Target: Glycine cleavage system H protein, from Bacteroidota (the sequence may be one domain of it): MNIPADLKYTQDHEWVRVEGDVAVVGVTDFAQGELGDVVFVEIETEGETLDKGETFGTVEAVKTVSDLFMPVGGEVAEFNEDLADDPELVNKDPYGKGWMIKVNIADAAELDDLMDADAYKAMIEA
Starting minibinder, 66 residues: LSEREREYLRRAPRLAFRIIDRVPVGDLERALEELVREVRKAPEEEETKEVGIRMIERRVEKRRNQ

Predicted structure:
Amino acid sequence: MNIPADLKYTQDHEWVRVEGDVAVVGVTDFAQGELGDVVFVEIETEGETLDKGETFGTVEAVKTVSDLFMPVGGEVAEFNEDLADDPELVNKDPYGKGWMIKVNIADAAELDDLMDADAYKAMIEA
Amino acid sequence: LSEREREYLRRAPRLAFRIIDRVPVGDLERALEELVREVRKAPEEEETKEVGIRMIERRVEKRRNQ
């Protein structure tokens, strides 16, 4: 189970990499394992400003469909277009090529509520 | 999933989406029925076809809510 030490995490299994004023967002290695084979990623919120906790898209996997929730509020500035033809990147490289959106962060204080790697590990192992 | 099943699920439901996205709202239920019927005829495993049908149904539901 890969849980990078330098990321932030949500209870809904999104990860966040903070790059200045931008949050890069995807789903964790744990989440992709629980979903199974991802066959479709639908993100039509590029250009919208969404609140923390609001749905930004969906992941269609063989086992189930899962909503994707904003880990921090802001503008969805970019969607990873590689996921349109290669949704299995979410499975193969969840923290790298499987990234989903980039968010222009509206309020950096909202990041203070996110879990660090140790807290996230404790949650999924409970 | 086998590689064959992954390739089917990349292509076939997305072709159906092109139809769903373009039909008038009043034709959605007829289009859904016809698309599901075509998927059920496909020479694929039943479990794979059920995933495809779920994708199609969700796309129609999205159109209904627009």
């Amino acid at each position: 189970m890969n849980i990078p030490a330098d990321l932030k995490y949500t209870q809904d299994h999104e990860w966040v990499r903070v790059e200045g004023d931008v949050a890069v967002v995807g789903v964790t290695d744990f989440a992709q394992g629980e979903l199974g084979d991802v066959v479709f990623v639908e993100i039509e919120t590029e250009g919208e400003t969404l609140d923390k906790g609001e749905t930004f898209g969906t992941v269609e996997a063989v086992k189930t469909v899962s909503d994707l929730f904003m880990p921090v509020g802001g503008e969805v500035a970019e969607f990873n277009e590689d996921l349109a033809d290669d949704p299995e990147l979410v499975n193969k490289d969840p923290y790298g090529k499987g990234w989903m959106i980039k968010v222009n962060i509206a309020d950096a204080a909202e990041l203070d509520d996110l879990m660090d790697a140790d807290a996230y590990k404790a949650m999924i192992e409970a | 999933l086998s590689e064959r099943e992954r390739e089917y699920l990349r292509r076939a439901p997305r072709l159906a989406f092109r139809i769903i996205d373009r039909v008038p709202v009043g034709d959605l239920e007829r289009a859904l029925e016809e698309l599901v019927r075509e998927v059920r005829k496909a020479p694929e495993e039943e479990e794979t076809k059920e995933v495809g049908i779920r994708m199609i149904e969700r796309r129609v539901e999205k159109r209904r809510n627009q």

Every structure, contact and ranking below is computed; no laboratory assay stands behind any of them, and whether any of these designs really binds is unknown.

## Design 1: positions 13, 45 and 48

The first design carries p.Pro13Trp/p.Glu45Ser/p.Thr48Val. Pro13 sits in the binder's helix 1, Glu45 in a loop and Thr48 in helix 3, and none of them has a steady contact with the target.

The combination is predicted to be advantageous, and all three mutations are carried forward. Trp13 now packs on the target's Phe40, while Ser45 and Val48 still touch nothing there. Elsewhere, the binder's Arg6 gains a hydrogen bond to the backbone of Val38, Arg14 a salt bridge with Asp85, and Glu47 packs against Val62. A likely reason is the new aromatic surface against Phe40, though this design alone cannot separate the three mutations.

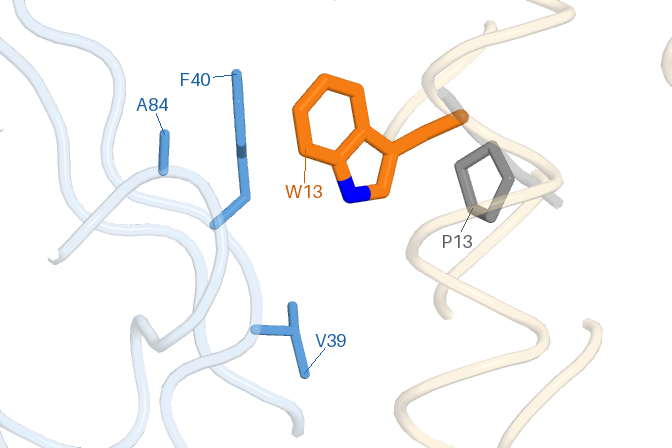
Close-up of p.Pro13Trp, with the old side chain in gray, the new one in orange and the target's Val39, Phe40 and Ala84 in blue. Here and below, any dashes link polar atoms that lie close in one sampled model; the discussion ignores those that don't recur across predictions.

## Design 2: position 13 again

p.Trp13Thr tests the new tryptophan by itself. In the best design so far, Trp13 lies against the target's Phe40; threonine is smaller and more polar.

This design ranks lower, so Trp13 stays. Thr13 has no steady contact with the target. The binder's Arg6 also loses a salt bridge with Glu88, and Arg14 its hydrogen bond to the backbone of Ala84. Because only one residue changes, the result points to Trp13 itself as useful, probably because threonine is too small to replace its contact with Phe40.

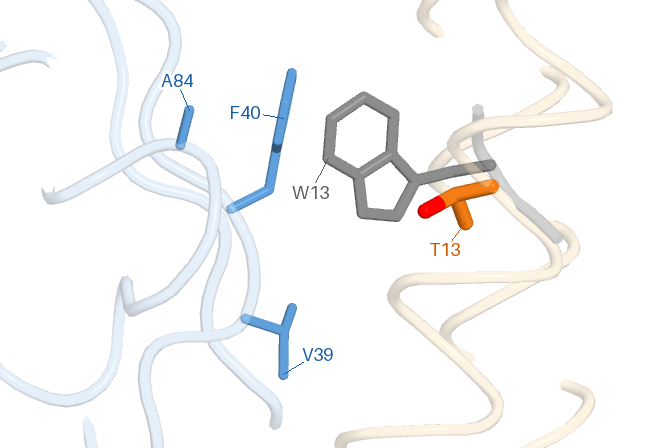
Close-up of p.Trp13Thr beside the target's Val39, Phe40 and Ala84.

## Design 3: position 12

p.Ala12Ser adds a single hydroxyl group in helix 1, next to Trp13 in sequence. Ala12 has no steady contact with the target.

Predicted binding is improved, and Ser12 joins the best design so far. Yet Ser12 does not reach the target either, and the only listed change is a loss: the binder's Arg10 no longer packs on Asp85. The contacts do not explain the gain.

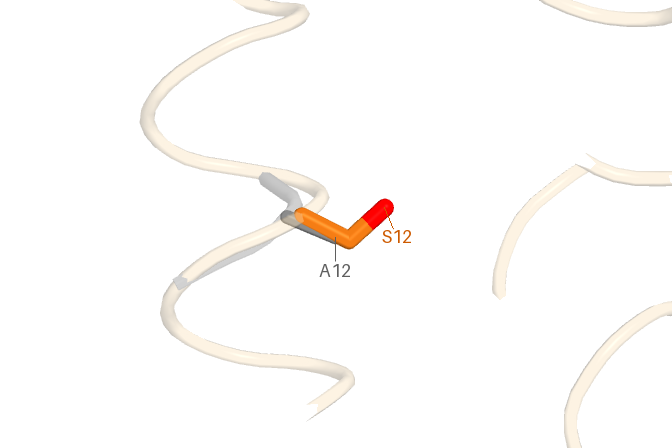
Close-up of p.Ala12Ser, where no target residue is close enough to be drawn.

## Design 4: positions 13, 47 and 54

Here the mutations are p.Trp13Leu/p.Glu47Asn/p.Arg54Ile. Trp13 packs on Phe40, and Glu47, in helix 3, packs on Val62. Arg54, also in helix 3, does more: it packs on the target's Glu60 and Val65, forms a salt bridge with Glu60, and hydrogen-bonds to the backbone of Ala61 and Val62.

The modelled interaction gets much weaker, and the best design so far stands. The binder shifts on the target. Leu13 makes only slight contact with Val39, and Asn47 and Ile54 make no steady contact. The binder's Met55 leaves Phe40, and Lys62 loses its salt bridge with Glu42. Arg6 exchanges its salt bridge with Glu88 for packing there and a hydrogen bond to Asn91, while Arg10 packs on Asp85. Isoleucine has no charge to pair with Glu60, which may contribute, but the three mutations cannot be told apart.

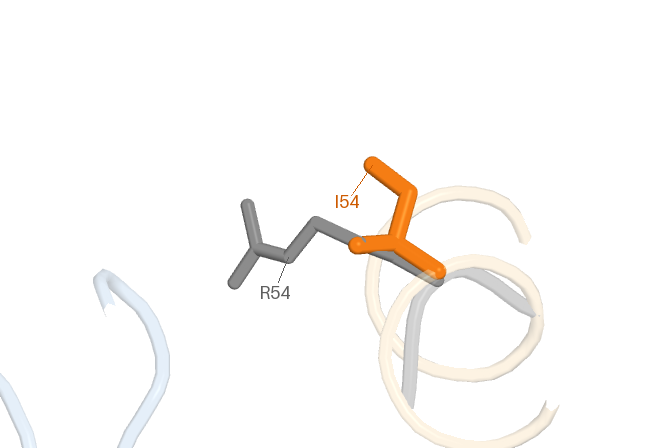
Close-up of p.Arg54Ile, with the old binder laid onto the new pose and no target residue close enough to be drawn.

## Design 5: positions 9 and 55

p.Leu9Phe/p.Met55Trp enlarges two hydrophobic residues. Leu9, in helix 1, only grazes the target's Val39. Met55, in helix 3, packs on Phe40 and Glu60.

The pair is predicted to be strongly damaging and is set aside. The model cannot place this variant reliably, so no new contacts can be read for Phe9 or Trp55. One possibility is that the added aromatic bulk does not fit, but the design does not show which position is responsible.

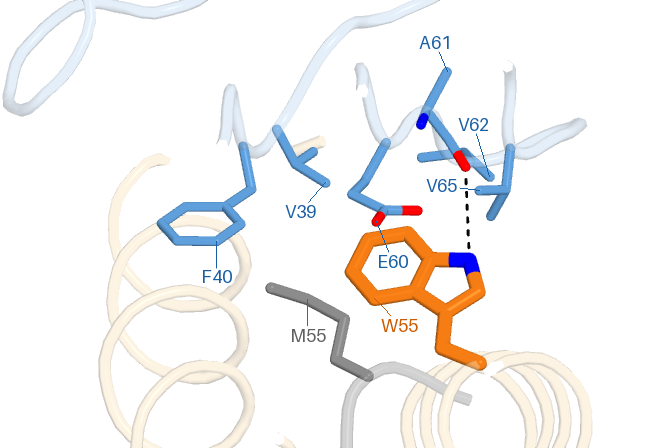
Close-up of p.Met55Trp with the target's Val39, Phe40, Glu60, Ala61, Val62 and Val65.

## Design 6: positions 10 and 54

p.Arg10Tyr/p.Arg54Ile removes two positive charges. Arg10, in helix 1, hydrogen-bonds to the backbone of the target's Asp85. Arg54 still holds its salt bridge with Glu60, its packing on Glu60 and Val65, and its hydrogen bonds to the backbone of Ala61 and Val62.

This design ranks far lower, and both arginines remain. Its modelled position is too uncertain to assign contacts to Tyr10 or Ile54. Losing the charge that faces Glu60 is a plausible cause, as in the earlier design with Ile54, but here too another mutation comes with it.

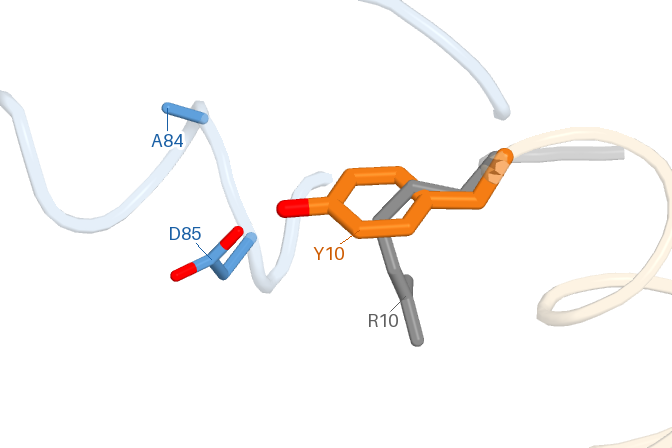
Close-up of p.Arg10Tyr, with the variant laid onto the earlier design's pose beside the target's Ala84 and Asp85.

## Design 7: position 58

p.Arg58Leu is a single change in helix 3. Arg58 forms a salt bridge with the target's Glu60 and packs on Val65. Leucine could in principle keep some of the hydrophobic contact, but not the charge.

The mutation is expected to reduce affinity greatly, so Arg58 is retained. No trustworthy placement emerges for Leu58. Since nothing else changes, the loss traces to this substitution, and the missing positive charge opposite Glu60 is the likeliest reason.

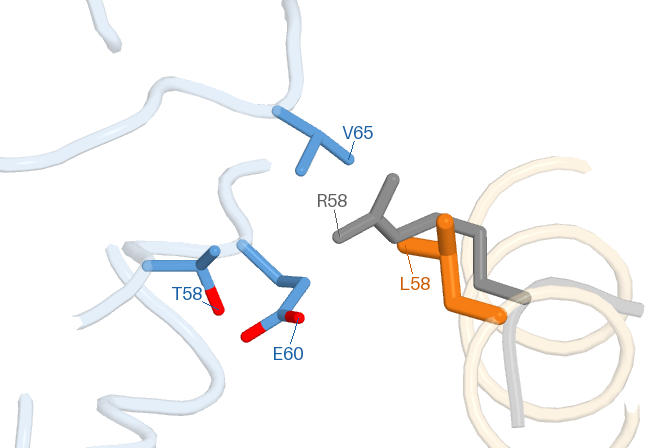
Close-up of p.Arg58Leu near the target's Thr58, Glu60 and Val65.

## Design 8: position 17

p.Phe17Tyr keeps the aromatic ring and adds a hydroxyl group. Phe17, in helix 1, packs on the target's Phe40.

Small as the change looks, predicted binding is greatly reduced, and Phe17 stays. Tyr17 still packs on Phe40, so that contact survives. Elsewhere, the binder's Leu1 stops packing on Asp37 and Arg6 loses its salt bridge with Glu88, while Arg10 gains packing on Asp85. The added polar group may sit poorly in a hydrophobic spot, though the contacts explain the size of the drop only in part.

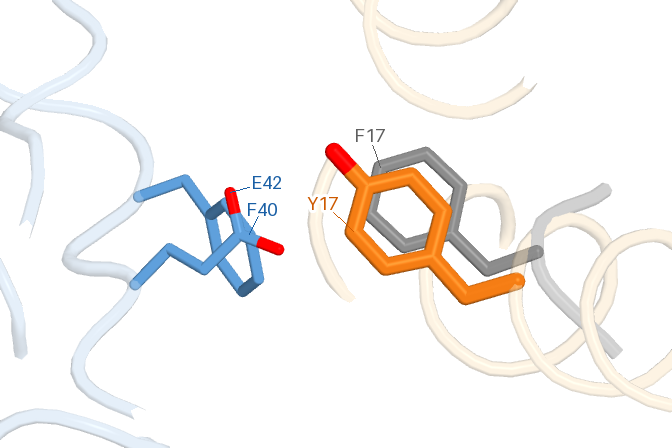
Close-up of p.Phe17Tyr with the target's Phe40 and Glu42.

## Design 9: positions 14, 59 and 62

p.Arg14Met/p.Arg59Thr/p.Lys62Arg alters three basic residues. In helix 1, Arg14 hydrogen-bonds to the backbone of Ala84 and forms a salt bridge with Asp85. In helix 3, Arg59 and Lys62 each pair with the target's Glu42 and Glu44.

The combination is predicted to be severely damaging and is not kept. The variant has no dependable pose from which to read new contacts. Met14 and Thr59 are uncharged and cannot replace the lost salt bridges, a reasonable explanation; Arg62 keeps its positive charge, so its share is unclear.

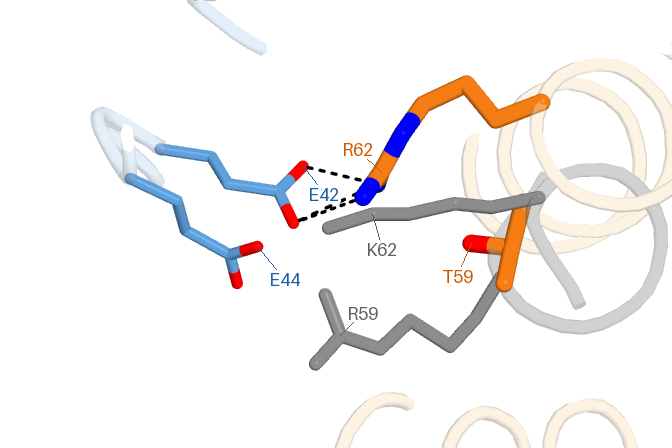
Close-up of p.Arg59Thr and p.Lys62Arg facing the target's Glu42 and Glu44.

## Design 10: positions 6, 14 and 62

p.Arg6Met/p.Arg14Leu/p.Lys62Arg brings in another helix 1 arginine. Arg6 forms salt bridges with Asp37 and Glu88 and a hydrogen bond to the backbone of Val38. Arg14 and Lys62 have the same partners as before: Ala84 and Asp85 for the first, Glu42 and Glu44 for the second.

Again the modelled interaction gets far weaker, and the best design so far is unchanged. Where the new side chains settle remains unresolved. Two positive charges disappear from a side of the binder that faces acidic residues, which probably hurts, but the individual effects are not separated.

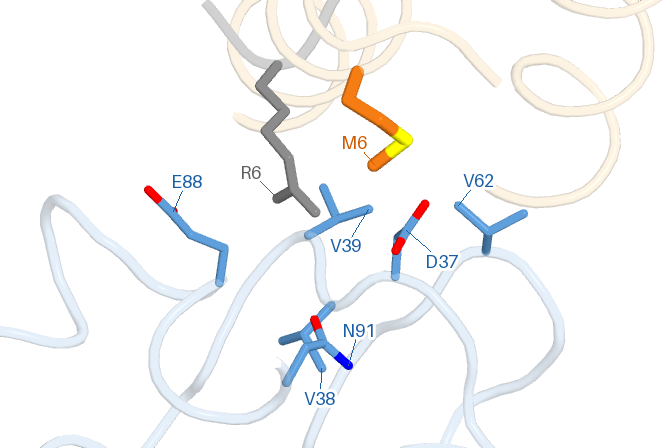
Close-up of p.Arg6Met around the target's Asp37, Val38, Val39, Val62, Glu88 and Asn91.

## Design 11: position 62

p.Lys62Tyr changes this position alone. Lys62 forms salt bridges with the target's Glu42 and Glu44; tyrosine offers an aromatic ring and a hydroxyl group, but no positive charge.

The mutation ranks far lower, and Lys62 is kept. Tyr62 cannot be located with confidence. With no other change present, the effect belongs to this substitution, most simply explained by the loss of charge beside two glutamates.

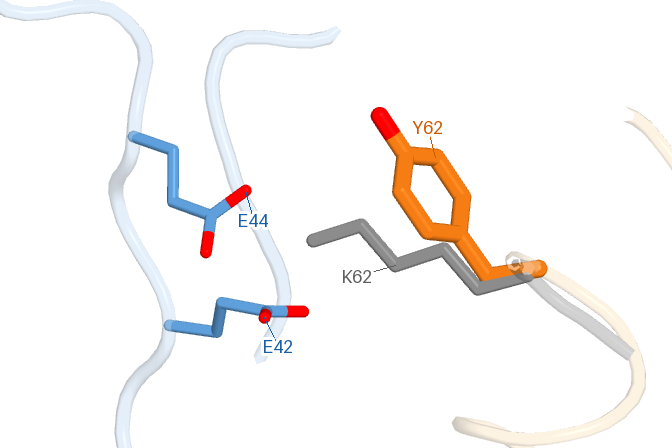
Close-up of p.Lys62Tyr, with the variant laid onto the earlier design's pose near the target's Glu42 and Glu44.

## Design 12: positions 13 and 41

p.Trp13Ile/p.Lys41Ser returns to the tryptophan that packs on Phe40. Lys41, in helix 2, has no steady contact with the target.

The pair is expected to reduce affinity sharply, so neither mutation is adopted. Ile13 only brushes Phe40, and Ser41 touches nothing on the target. The binder's Leu1 loses its packing on Asp37, and Arg6 loses both its salt bridge with Glu88 and its hydrogen bond to the backbone of Val38. New packing by Arg10 on Pro87 and by Met55 on Val39 does not make up for this. Isoleucine's smaller, non-aromatic side chain is a likely contributor, although Ser41 is present too.

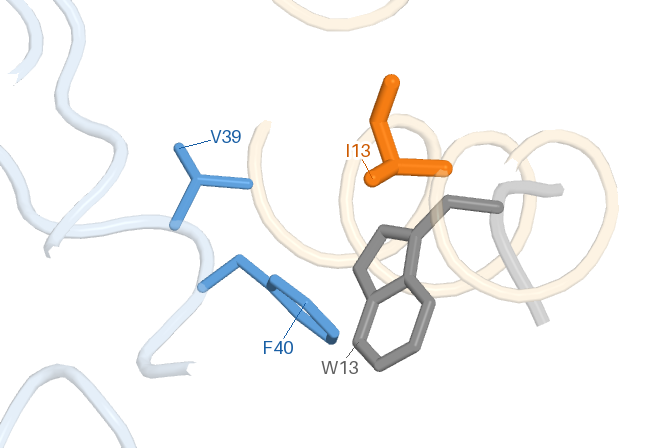
Close-up of p.Trp13Ile with the target's Val39 and Phe40.

## Design 13: positions 47 and 51

p.Glu47Asp/p.Val51Gly trims two helix 3 residues that both pack on the target's Val62. Aspartate keeps the charge on a shorter side chain; glycine has no side chain to offer.

Predicted binding is much reduced, and the original pair remains. The prediction does not settle on a pose that would show what Asp47 and Gly51 do. Less side chain against Val62 is a sensible explanation, with the two contributions unresolved.

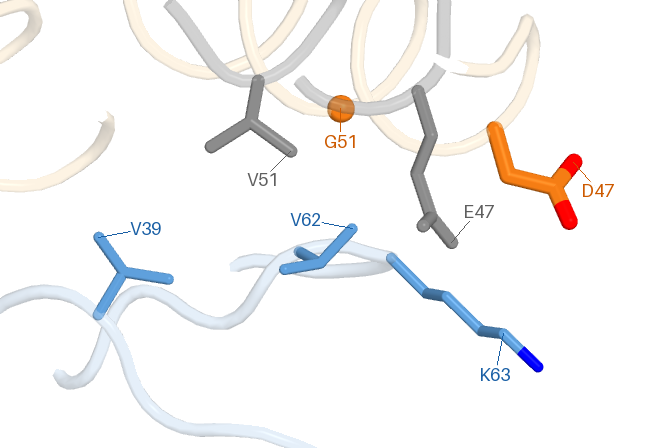
Close-up of p.Val51Gly and p.Glu47Asp near the target's Val39, Val62 and Lys63.

## Design 14: positions 1, 14 and 54

p.Leu1Ile/p.Arg14Tyr/p.Arg54Tyr spans both ends of the interface. Leu1, in a loop, makes a hydrogen bond through its own backbone to Asp37 and packs on Asp37 and Val62. Arg14 contacts Ala84 and Asp85, and Arg54 contacts Glu60, Ala61, Val62 and Val65.

The set is predicted to be highly damaging and is dropped. Contacts for the three new residues cannot be assigned. Tyrosine cannot supply the positive charge of either arginine, which may explain much of the loss; the effect of Ile1 is hidden within the combination.

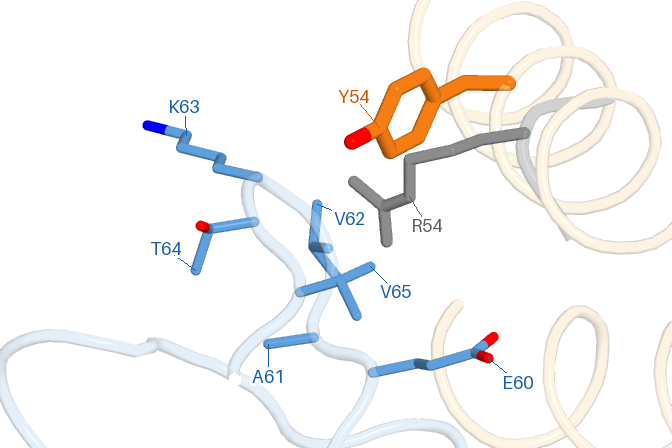
Close-up of p.Arg54Tyr with the target's Glu60, Ala61, Val62, Lys63, Thr64 and Val65.

## Design 15: positions 10 and 52

p.Arg10Ser/p.Gly52Leu removes the helix 1 arginine that hydrogen-bonds to the backbone of Asp85. Gly52, in helix 3, has no steady contact with the target.

This design ranks higher, and both mutations enter the best design so far. Neither Ser10 nor Leu52 contacts the target steadily. Instead, the binder's Trp13 gains a hydrogen bond to the backbone of Val39, and Met55 packs on Val39. Arg14 loses its salt bridge with Asp85, but the binder's Glu3 no longer lies close to the like-charged Glu88. Relief of that repulsion may help; which mutation brings the gain is unknown.

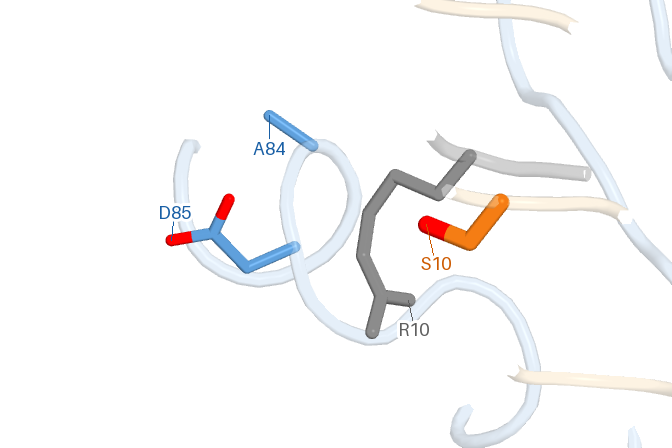
Close-up of p.Arg10Ser beside the target's Ala84 and Asp85.

## Design 16: positions 57 and 61

p.Glu57Arg/p.Glu61Leu replaces two acidic residues in helix 3. Neither has a steady contact with the target.

The pair is predicted to be tolerated, with binding essentially unchanged, and the best design so far is kept as it is. Arg57 and Leu61 make no steady contact either, which fits the flat result.

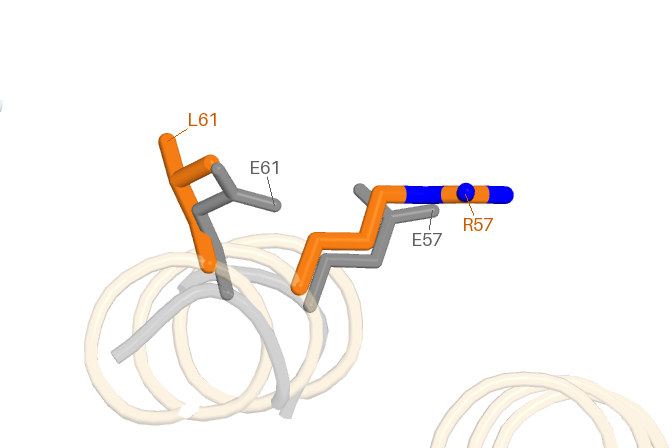
Close-up of p.Glu57Arg and p.Glu61Leu, where no target residue is close enough to be drawn.

## Design 17: positions 23, 58 and 64

p.Val23Ala/p.Arg58Leu/p.Arg64Leu combines one contact residue with two others. Arg58 has its salt bridge with Glu60 and its packing on Val65; Val23, in a loop, and Arg64, in helix 3, have no steady target contact.

Predicted binding falls steeply, and the set is rejected. No reliable arrangement of the new side chains is available. The single p.Arg58Leu mutation is also strongly damaging in an earlier background, so loss of charge at position 58 is a likely cause here, while any part played by Ala23 or Leu64 stays unknown.

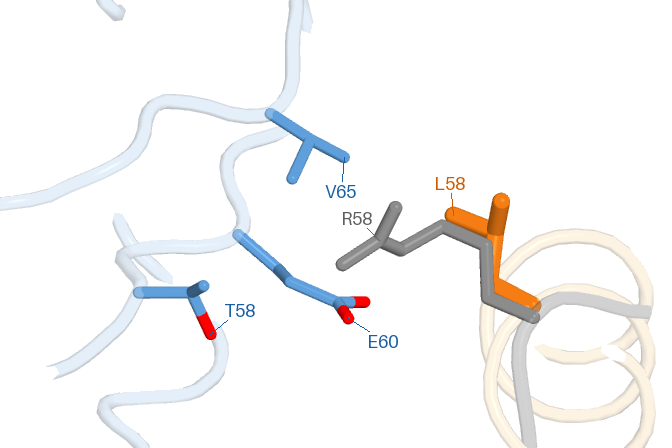
Close-up of p.Arg58Leu near the target's Thr58, Glu60 and Val65.

## The final design

The overall best is Design 15, which ranks far higher than the starting design. It differs from the start by p.Arg10Ser/p.Ala12Ser/p.Pro13Trp/p.Glu45Ser/p.Thr48Val/p.Gly52Leu.

Final binder: LSEREREYLSRSWRLAFRIIDRVPVGDLERALEELVREVRKAPESEEVKEVLIRMIERRVEKRRNQ

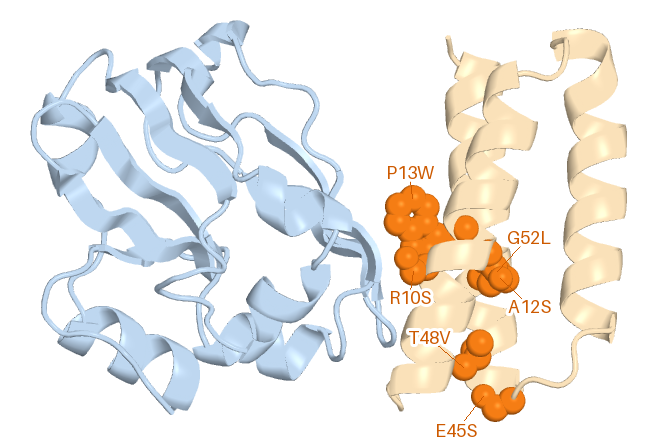
The whole final complex, with the target in pale blue, the binder in pale orange and the side chains that differ from the start as orange spheres.

## What this target wants from a binder

The predictions favor a hydrophobic core around the target's Phe40, framed by positive charge. At binder position 13 they favor tryptophan: threonine alone ranks lower, and leucine and isoleucine fare badly in combinations. Position 17 favors phenylalanine, since even tyrosine is strongly damaging. Met55 also packs here, but its replacement by tryptophan is tested only alongside another mutation.

In helix 3, Arg58 faces Glu60, and Lys62 faces Glu42 and Glu44. Single mutations support a basic side chain at 58 and lysine at 62; arginine at 62 appears only in losing combinations, so its own effect is open. Arg54 and Arg59 also pair with acidic target residues, as does Arg6 in helix 1, while Arg14 reaches the backbone of Ala84. Neutral replacements at these four positions always appear in losing designs, but never alone, so keeping the arginines is prudent rather than proven.

Around the target's Val62, Leu1, Glu47 and Val51 provide packing, and changes there also lose only in combination. The predictions advise against trading away positive charge near the target's glutamates, shrinking Trp13, or adding polarity at Phe17. Not every arginine is needed, however: Arg10 gives way to serine in the best design. Positions without target contact, such as 12, 57 and 61, leave more freedom, and Ser12 shows that a change there can still improve the ranking for reasons the contacts do not reveal.